Q: The target is a bacterial lipid A biosynthesis acyltransferase: MRDTLKKYKRMLRAYLIKGLVSLMTRLEVHAVPKLKRLLLKVFPIIFAREIQRARELLPTEFAEQSDRIIAGMAENQVMTLLEVFFYEKLLTADPDFVKIEGRENIDEALQRNRGLIILSGHFGNWEIMCYTLTKMGLPMHVLARAQAVDQMTEFMNSFREKRGAKVIMENTIPEALKLLAQNKTVGLLSDLNARERGYQVKFFGRAASFYSAPVLMAMRSKAPMIPAFAERQKNGRLLLRFEKPVEFKRGDSMCNNIQRYVDRYEAAYRRRPDLWCWFHERYEFASLGRTG

The starting design is a 91-residue minibinder: MSKKVQKKFEKVLDALEAVLDTKGDKSDKSDKAKAQLKKYVNDLAKSPEGRKLAMLLVFFFEYFLGNLDEKQLEKMLKELMKMLDDDDDDD

In silico complex, binder last:
């Protein structure tokens, strides 16, 4: 493909995204069911290769449920996108749109006065946490990668900031440690492939590479790390669940401590495999990850 | 967005769903769905605000479904840039 053709495609995509954002923010909430149906019919056309990859990567324990899990995965991706655009209108129409469980885990963690680390993943509607934590008086500082920002990511970050979060893209670990020392809240997503920069651990029985950053941040700051997941319910509402802190052990290897937080992802994703995106290259490059 | 334009846009969404539901069907249902989609897109495009929505929908589908050559991409990009730059001036 010629460089000029690639340039025009990138620019057109950027302007189409800008137009779609403008359109979606102007629509009334009653458009959501129609948009959902349409997007779900377009999803297998656009993401056919990703759907096939998800079927290949799905753990064998889910084999008999694969059609349901793949359909739920698509629904969750579509609804999470729509909820980002319509969140304030959805809350106005239904004040109970987001319910909280495990609030006591947050309250207990805050008594330590060492900041708070929210550990989540690309599961259910992760984006809802920015607004919810702000309303709880705990505005989140979100760690994000500077290297992979495209036009959609820029718009997503703008929505996070409008909803009270602050996005940190440079020197993320040192900045997170400063914020935790100031008793602030830091949020991170550590469920994607860490490639050669990660450590080999087990995820659904297979070797996978995960980041050491959650372990390093928790141990160096002594901040409690709370796994948090916003689960999509059958009634269309979201349940934000805060779990008990992850307990790390100073005498254990990095891989063992990483396994402790990865086990929390595995438990949540086993309970709701329809809410995680199985087509990510989760297991590729696992052999490049560190083993100690 | 005006309520009138939003209602027309929602009719276009319904018609588009019908076209997708009959994809690969060589019956009268497929022909009727495509004709109804054209009707509602044209009706939406009668106002300036609706025309912008119709153009976004058309360009969205051409981008994802099309084997667009360089000239087609350049033309679509220029039209989209012009439309969105005018929106920046309205606020």
């Amino acid at each position: 493909m010629r460089d000029t053709l690639k340039k025009y495609k990138r620019m057109l995509r950027a302007y189409l995204i800008k137009g779609l954002v403008s359109l979606m923010t102007r629509l009334e909430v009653h458009a959501v069911p129609k948009l959902k149906r349409l997007l779900l019919k377009v999803f297998p056309i656009i993401f056919a290769r990703e759907i096939q990859r998800a079927r290949e990567l799905l753990p064998t324990e889910f084999a008999e449920q694969s059609d349901r899990i793949i359909a739920g995965m698509a629904e969750n991706q579509v609804m999470t996108l729509l909820e980002v655009f319509f969140y304030e209108k959805l809350l106005t129409a239904d004040p109970d749109f987001v319910k909280i469980e495990g609030r006591e885990n947050i309250d207990e963690a805050l008594q330590r006065n060492r900041g708070l680390i929210i550990l989540s993943g690309h599961f259910g509607n992760w984006e809802i946490m920015c607004y919810t934590l702000t309303k709880m008086g705990l505005p989140m500082h979100v760690l994000a990668r500077a290297q992979a920002v495209d036009q959609m990511t820029e718009f997503m970050n703008s929505f996070r900031e409008k909803r009270g979060a602050k996005v940190i893209m440079e020197n993320t670990i040192p900045e997170a440690l400063k914020l935790l020392a100031q008793n602030k809240t830091v949020g991170l997503l550590s469920d994607l492939n860490a490639r050669e920069r990660g450590y080999q651990v087990k995820f659904f029985g297979r070797a996978a590479s995960f980041y050491s950053a959650p372990v390093l941040m928790a141990m160096r700051s002594k901040a409690p790390m709370i796994p948090a997941f916003a689960e999509r319910q059958k009634n269309g509402r979201l349940l934000l669940r805060f779990e008990k802190p992850v307990e790390f052990k100073r005498g254990d290897s990095m891989c063992n401590n990483i396994q402790r937080y990865v086990d929390r992802y595995e438990a949540a994703y086993r309970r709701r495999p329809d809410l995680w995106c199985w087509f990510h290259e989760r297991y590729e490059f696992a052999s490049l990850g560190r083993t100690g | 967005m005006s309520k009138k334009v939003q209602k027309k846009f929602e009719k276009v969404l319904d018609a588009l769903e019908a076209v997708l539901d009959t994809k690969g069907d060589k019956s009268d249902k497929s022909d009727k769905a495509k004709a109804q989609l054209k009707k509602y897109v044209n009706d939406l495009a009668k106002s300036p605000e609706g025309r912008k929505l119709a153009m976004l929908l058309v360009f969205f589908f051409e981008y994802f479904l099309g084997n667009l050559d360089e000239k087609q991409l350049e033309k679509m990009l220029k039209e989209l840039m012009k439309m969105l730059d005018d929106d920046d001036d309205d606020d």

Where do they meet?

A: On a mostly helical site rich in leucines and positive charges. Binder helix 1 lies along target Leu35 and Leu38, pairing acidic side chains with target Lys34, Arg37 and Lys41. Helices 3 and 4 cover target Tyr8, Leu12, Tyr15, Leu16 and Leu23. All structures and outcomes here are computed, not measured. Each step edits the reference, the best binder so far, and only improvements carry forward.

Q: Would Leu77 to Asp with Leu84 to Phe make binding worse or better?

A: Worse, by prediction. In helix 4, binder Leu77 rests against target Tyr8, Met11 and Tyr15, a patch that Asp only grazes. Phe84 keeps the old leucine's partners, though binder Asp88 loses its salt bridge to target Lys18. A charge on a nonpolar patch is the likeliest cost.

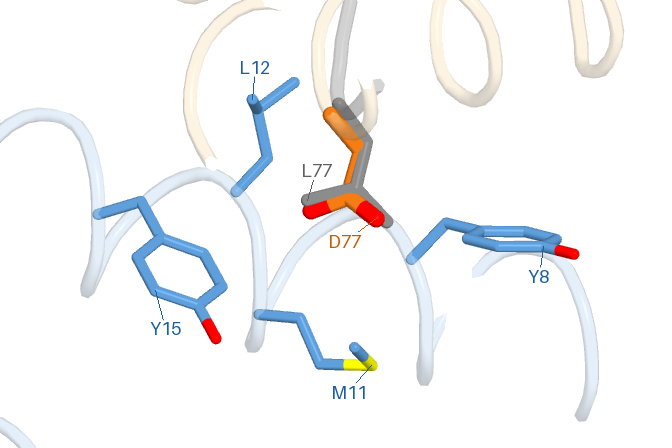
Leu77 to Asp by target Tyr8, Met11 and Tyr15, with the old side chain gray, the new one orange and target residues blue. In every panel, a dashed line is a polar contact in that particular model; the discussion ignores those that don't recur across predictions.

Q: True or false: a variant with Leu53 to Ile, Tyr63 to Trp and Leu68 to Val would outperform the reference.

A: False, they are predicted to roughly tie. In helix 3, Ile53 still meets target Leu23. Trp63 covers target Lys9, Leu12, Arg13 and Leu16 as tyrosine does, without the hydrogen bond to Arg13, so the ring may be what matters. Binder loop position 68 makes no lasting contact either way.

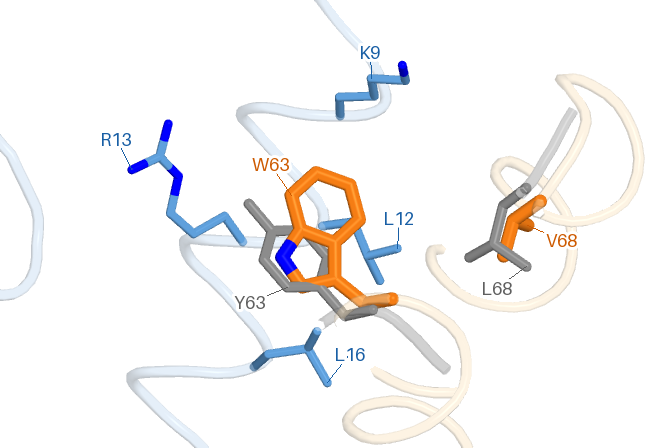
Tyr63 to Trp and Leu68 to Val, with target Lys9, Leu12, Arg13 and Leu16.

Q: How do Gln6 to Tyr and Asp88 to Tyr change affinity?

A: They leave predicted affinity about level. In helix 1, Tyr6 preserves glutamine's hydrogen bond to the backbone of target Glu28. Tyr88 gives up the salt bridge to target Lys18, which suggests that pairing is dispensable.

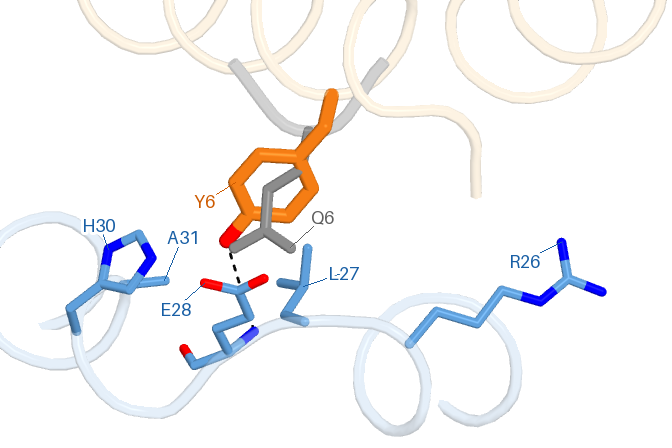
Gln6 to Tyr by target Leu27, Glu28 and His30.

Q: True or false: Asp14 to Ser, Tyr63 to His and Leu77 to Met would boost affinity.

A: False; predicted affinity falls sharply. The variant has no reliable placement, so its contacts are unknown. It removes the acid paired with target Lys34 and alters two side chains covering nonpolar surface, and any of these could contribute.

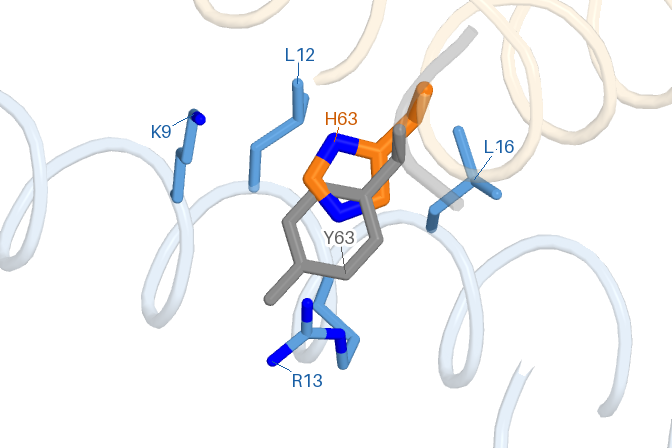
Tyr63 to His by target Lys9, Leu12, Arg13 and Leu16.

Q: Would Leu53 to Arg, Met76 to Ile and Leu80 to Phe weaken or strengthen binding?

A: They are expected to weaken it. Arg53 still reaches target Leu23 but sits near target Arg26, probably repelling it. Ile76 loses most of methionine's contact with target Leu12, although Phe80 now reaches that residue. Binder Gln6 and Tyr63 also lose hydrogen bonds, and new links from binder Asp87 to target Ser22 and Arg26 apparently cannot compensate.

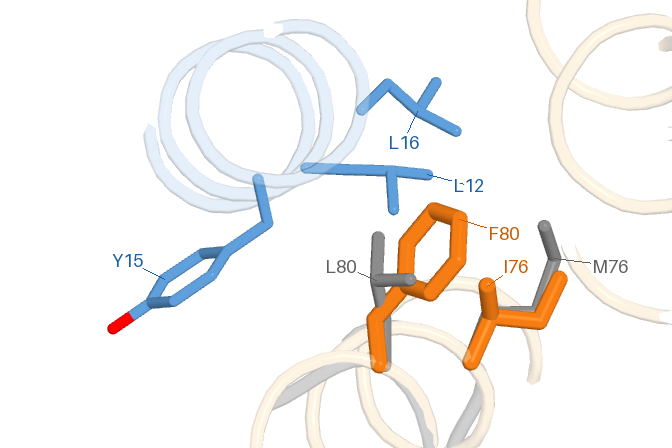
Leu80 to Phe and Met76 to Ile by target Leu12, Tyr15 and Leu16.

Q: True or false: Glu17 to Arg with Glu70 to Val would beat the reference.

A: False, it is predicted to do far worse, with no trustworthy bound arrangement. Binder Glu17 forms salt bridges with target Arg37 and Lys41, so arginine plausibly turns attraction into repulsion. Replacing binder Glu70, which lies against target Thr4 and Tyr8, may also matter.

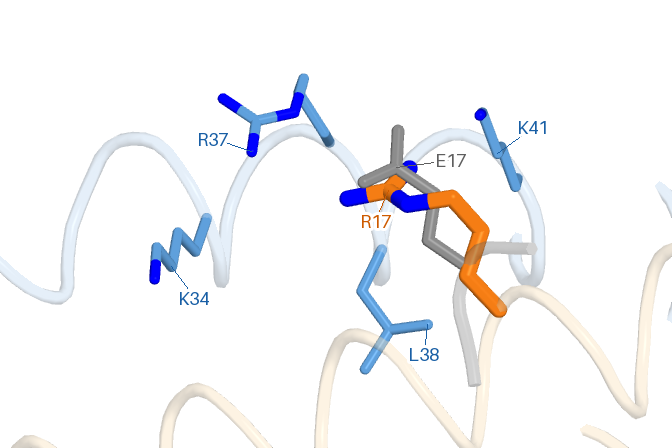
Glu17 to Arg, laid onto the reference pose, by target Arg37 and Lys41.

Q: What do Met1 to Tyr, Asp69 to Val and Leu73 to Val do to affinity?

A: They lower it, in the prediction. Tyr1 keeps target Arg26 and Leu27, Val73 keeps target Leu5, Tyr8 and Lys9, and loop residue Val69 just brushes target Leu5. These contacts do not explain the decline.

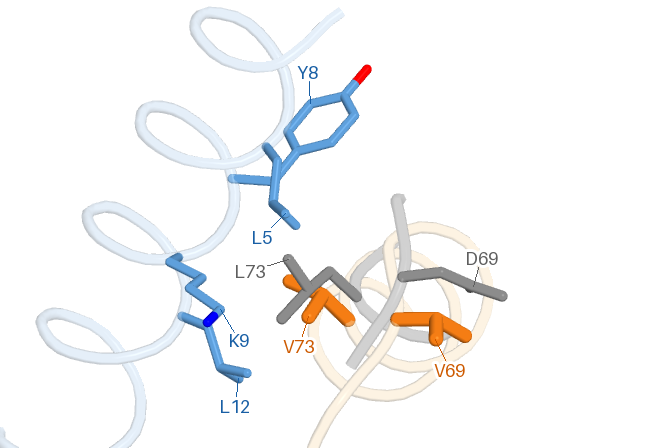
Leu73 to Val and Asp69 to Val by target Leu5, Tyr8 and Lys9.

Q: True or false: Gln6 to Glu with Tyr63 to Met would raise affinity.

A: False; computed affinity drops. Glu6 hydrogen-bonds to target His30 instead of the Glu28 backbone, and Met63 lacks the ring's contact with target Lys9. Either loss could be responsible.

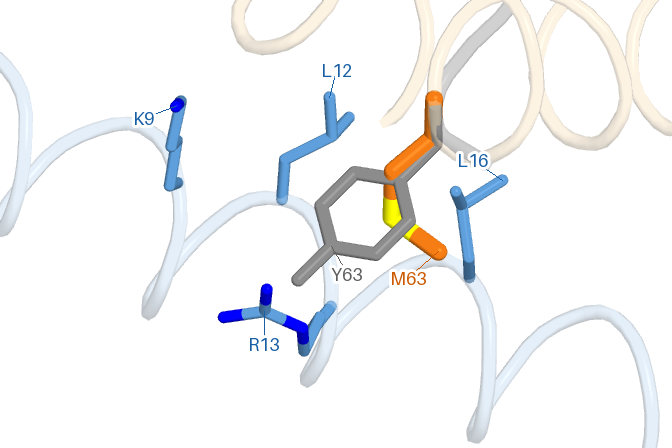
Tyr63 to Met by target Lys9, Leu12, Arg13 and Leu16.

Q: Would Tyr63 to Leu and Asp88 to Gln make a worse binder or a better one?

A: A worse one, as modelled. Leu63 retains only target Leu16, abandoning Lys9, Leu12 and Arg13, which suggests it cannot replace a broad ring. Gln88 scarcely reaches target Lys18, and binder Gln6 loses its hold on target Glu28.

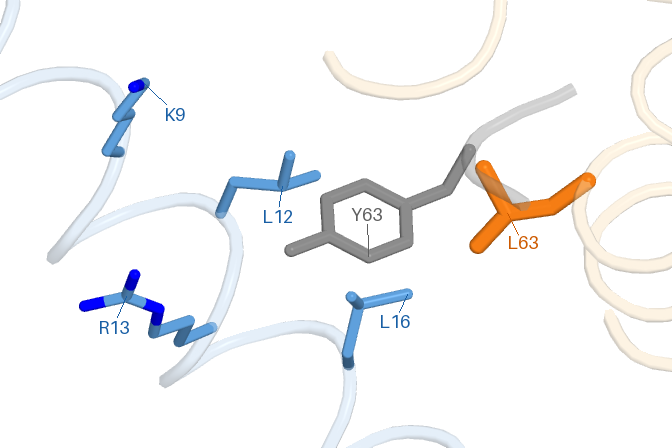
Tyr63 to Leu by target Lys9, Leu12, Arg13 and Leu16.

Q: True or false: Glu10 to Asp, Leu16 to Ile and Leu77 to Met would outdo the reference.

A: False, the variant is predicted to underperform. The shorter Asp10 loses the hydrogen bond to target His30 and the salt bridge to target Lys34. Ile16 only skims target Leu38, and Met77 loses target Tyr15. Binder Gln6 and Tyr63 shed hydrogen bonds too, so the cost may be spread widely.

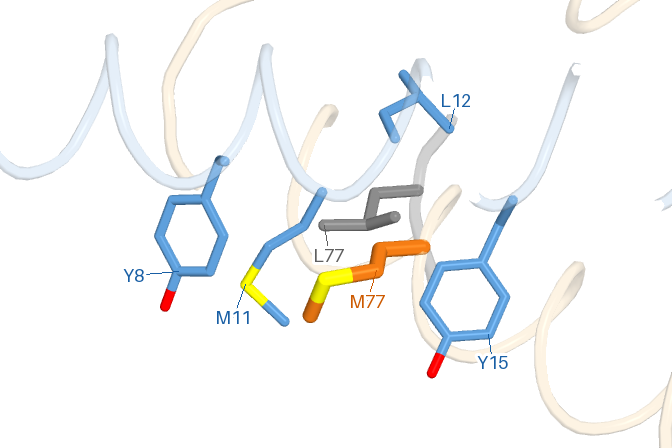
Leu77 to Met by target Tyr8, Met11 and Tyr15.

Q: How does affinity respond to Asp14 to Trp, Glu17 to Arg and Asp88 to Gln?

A: It is predicted to fall steeply, and no dependable pose emerges. The three acids pair with target Lys34, Arg37, Lys41 and Lys18. Removing them while adding a positive charge probably suits this basic surface poorly.

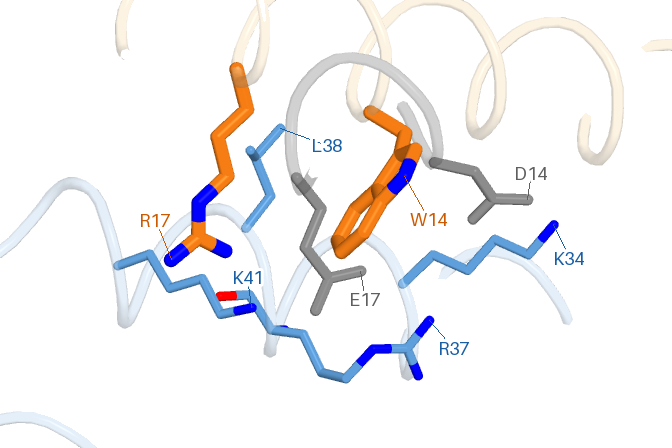
Glu17 to Arg and Asp14 to Trp, laid onto the reference pose, by target Lys34, Arg37 and Lys41.

Q: True or false: Asp21 to Phe with Leu77 to Trp would increase affinity.

A: False; modelled affinity goes far down, and the binder's placement is uncertain. Phe21 cannot form aspartate's salt bridge with target Lys41, and Trp77 may be too bulky beside target Tyr8, Met11 and Tyr15. This step cannot separate the two.

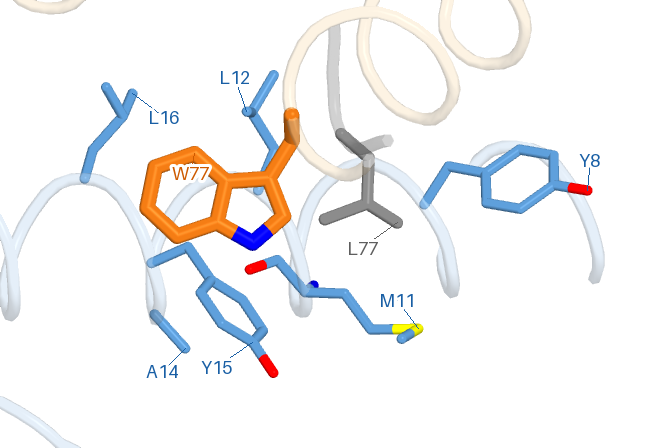
Leu77 to Trp, laid onto the reference pose, by target Tyr8, Met11 and Tyr15.

Q: Would Glu17 to Val and Leu73 to Met make binding worse or better?

A: Better, by prediction, and this variant replaces the starting design as the reference. Val17 forfeits the salt bridges but still lies against target Arg37 and Lys41, and adds Leu38. Met73 keeps target Leu5, Tyr8 and Lys9 and extends to Leu12. Binder Leu20 also meets target Lys41. Extra nonpolar packing plausibly outweighs the lost charge pairs, though neither edit can be credited alone.

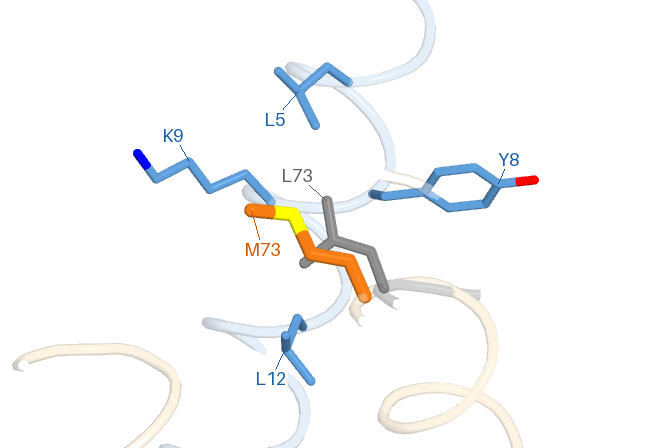
Leu73 to Met by target Leu5, Tyr8, Lys9 and Leu12.

Q: True or false: adding Lys23 to Arg, Leu53 to Ala and Glu74 to Lys would outperform this reference.

A: True, according to the prediction, so all three carry forward. In a binder loop, Arg23 settles against target Ile45, which lysine only brushes. Ala53 still touches target Leu23, and binder Leu56 now joins it. Lys74 lies on target Tyr8 as glutamate does. These modest shifts single out no cause.

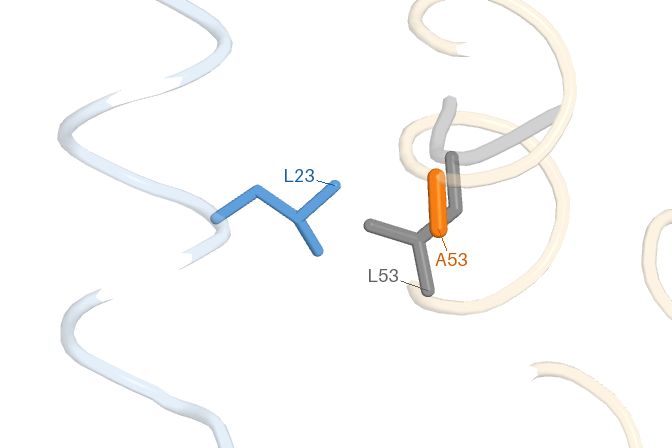
Leu53 to Ala by target Leu23.

Q: How do Leu16 to Met, Tyr63 to Phe and Phe64 to Val change affinity?

A: They raise predicted affinity, and all three join the reference. Val64 contacts target Val42, Ile45 and Ile46, where phenylalanine meets only Ile46. Phe63 keeps target Lys9, Leu12, Arg13 and Leu16 without tyrosine's hydrogen bonds, and Met16 stays on target Leu38. The wider packing at position 64 may contribute, and the hydroxyl at 63 appears unnecessary.

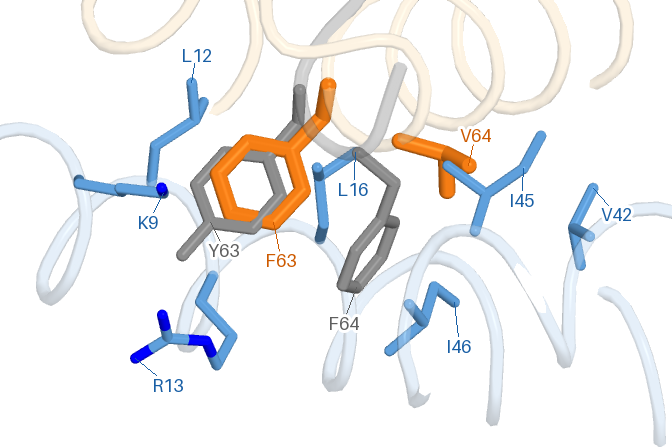
Tyr63 to Phe and Phe64 to Val by target Leu12, Leu16, Val42, Ile45 and Ile46.

Q: True or false: Met1 to Gln, Gln6 to Tyr and Met76 to Leu would boost affinity.

A: False; predicted affinity declines, and the reference stands. Gln1 loses methionine's contact with target Leu27 and its backbone hydrogen bond to target Arg26. Tyr6 keeps only target Leu27, this time missing the Glu28 backbone. Leu76 still meets target Leu12, though binder Met73 no longer does. A loosened binder N-terminus is a plausible cause.

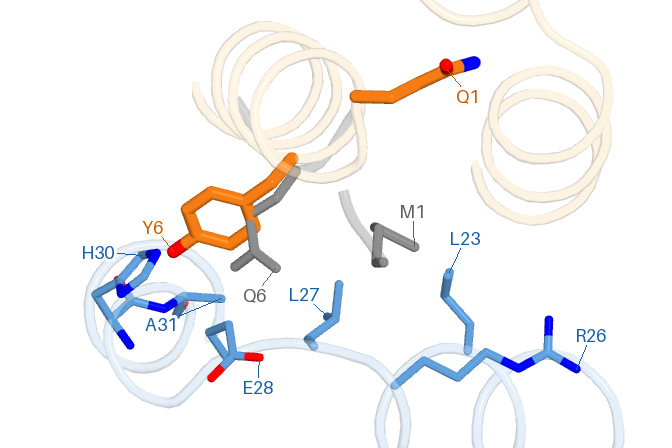
Gln6 to Tyr and Met1 to Gln by target Arg26, Leu27, Glu28 and His30.

Q: Which design is best overall?

A: The one carrying Met16, Val17, Arg23, Ala53, Phe63, Val64, Met73 and Lys74. It has a confidently modelled interface and is predicted to bind far better than the start: MSKKVQKKFEKVLDAMVAVLDTRGDKSDKSDKAKAQLKKYVNDLAKSPEGRKAAMLLVFFFEFVLGNLDEKQMKKMLKELMKMLDDDDDDD

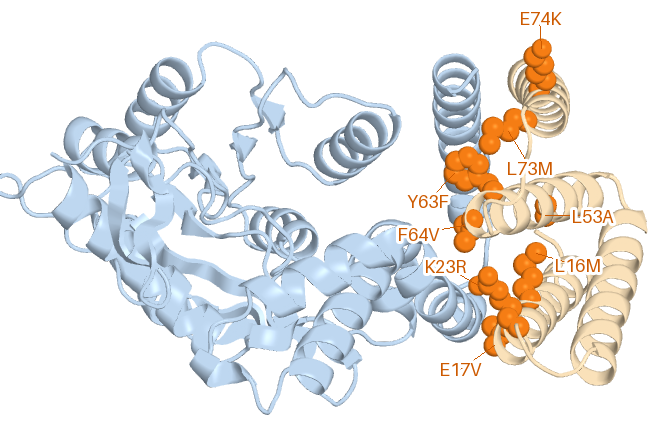
The final complex, with the target pale blue, the binder pale orange and side chains that differ from the start as orange spheres.

Q: What does this target want from a binder?

A: The predictions favor broad nonpolar packing edged by polar contacts, although grouped edits make each preference an inference. On binder helix 3, they favor a large hydrophobic ring at 63, with compact side chains at 53 and 64. On helix 4, they favor methionine at 73 and leucine at 77, against the target patch around Tyr8, Leu12 and Tyr15. On helix 1, they favor Met16 and Val17 against target Leu38, Gln6 bonded to the backbone of target Glu28, and acids at 10, 14 and 21 facing the target's basic residues.

They disfavor arginine at binder positions 17 and 53, near the target's positive charges. Variants with Asp, Met or Trp at 77, or His, Met or Leu at 63, are also all predicted to bind more weakly.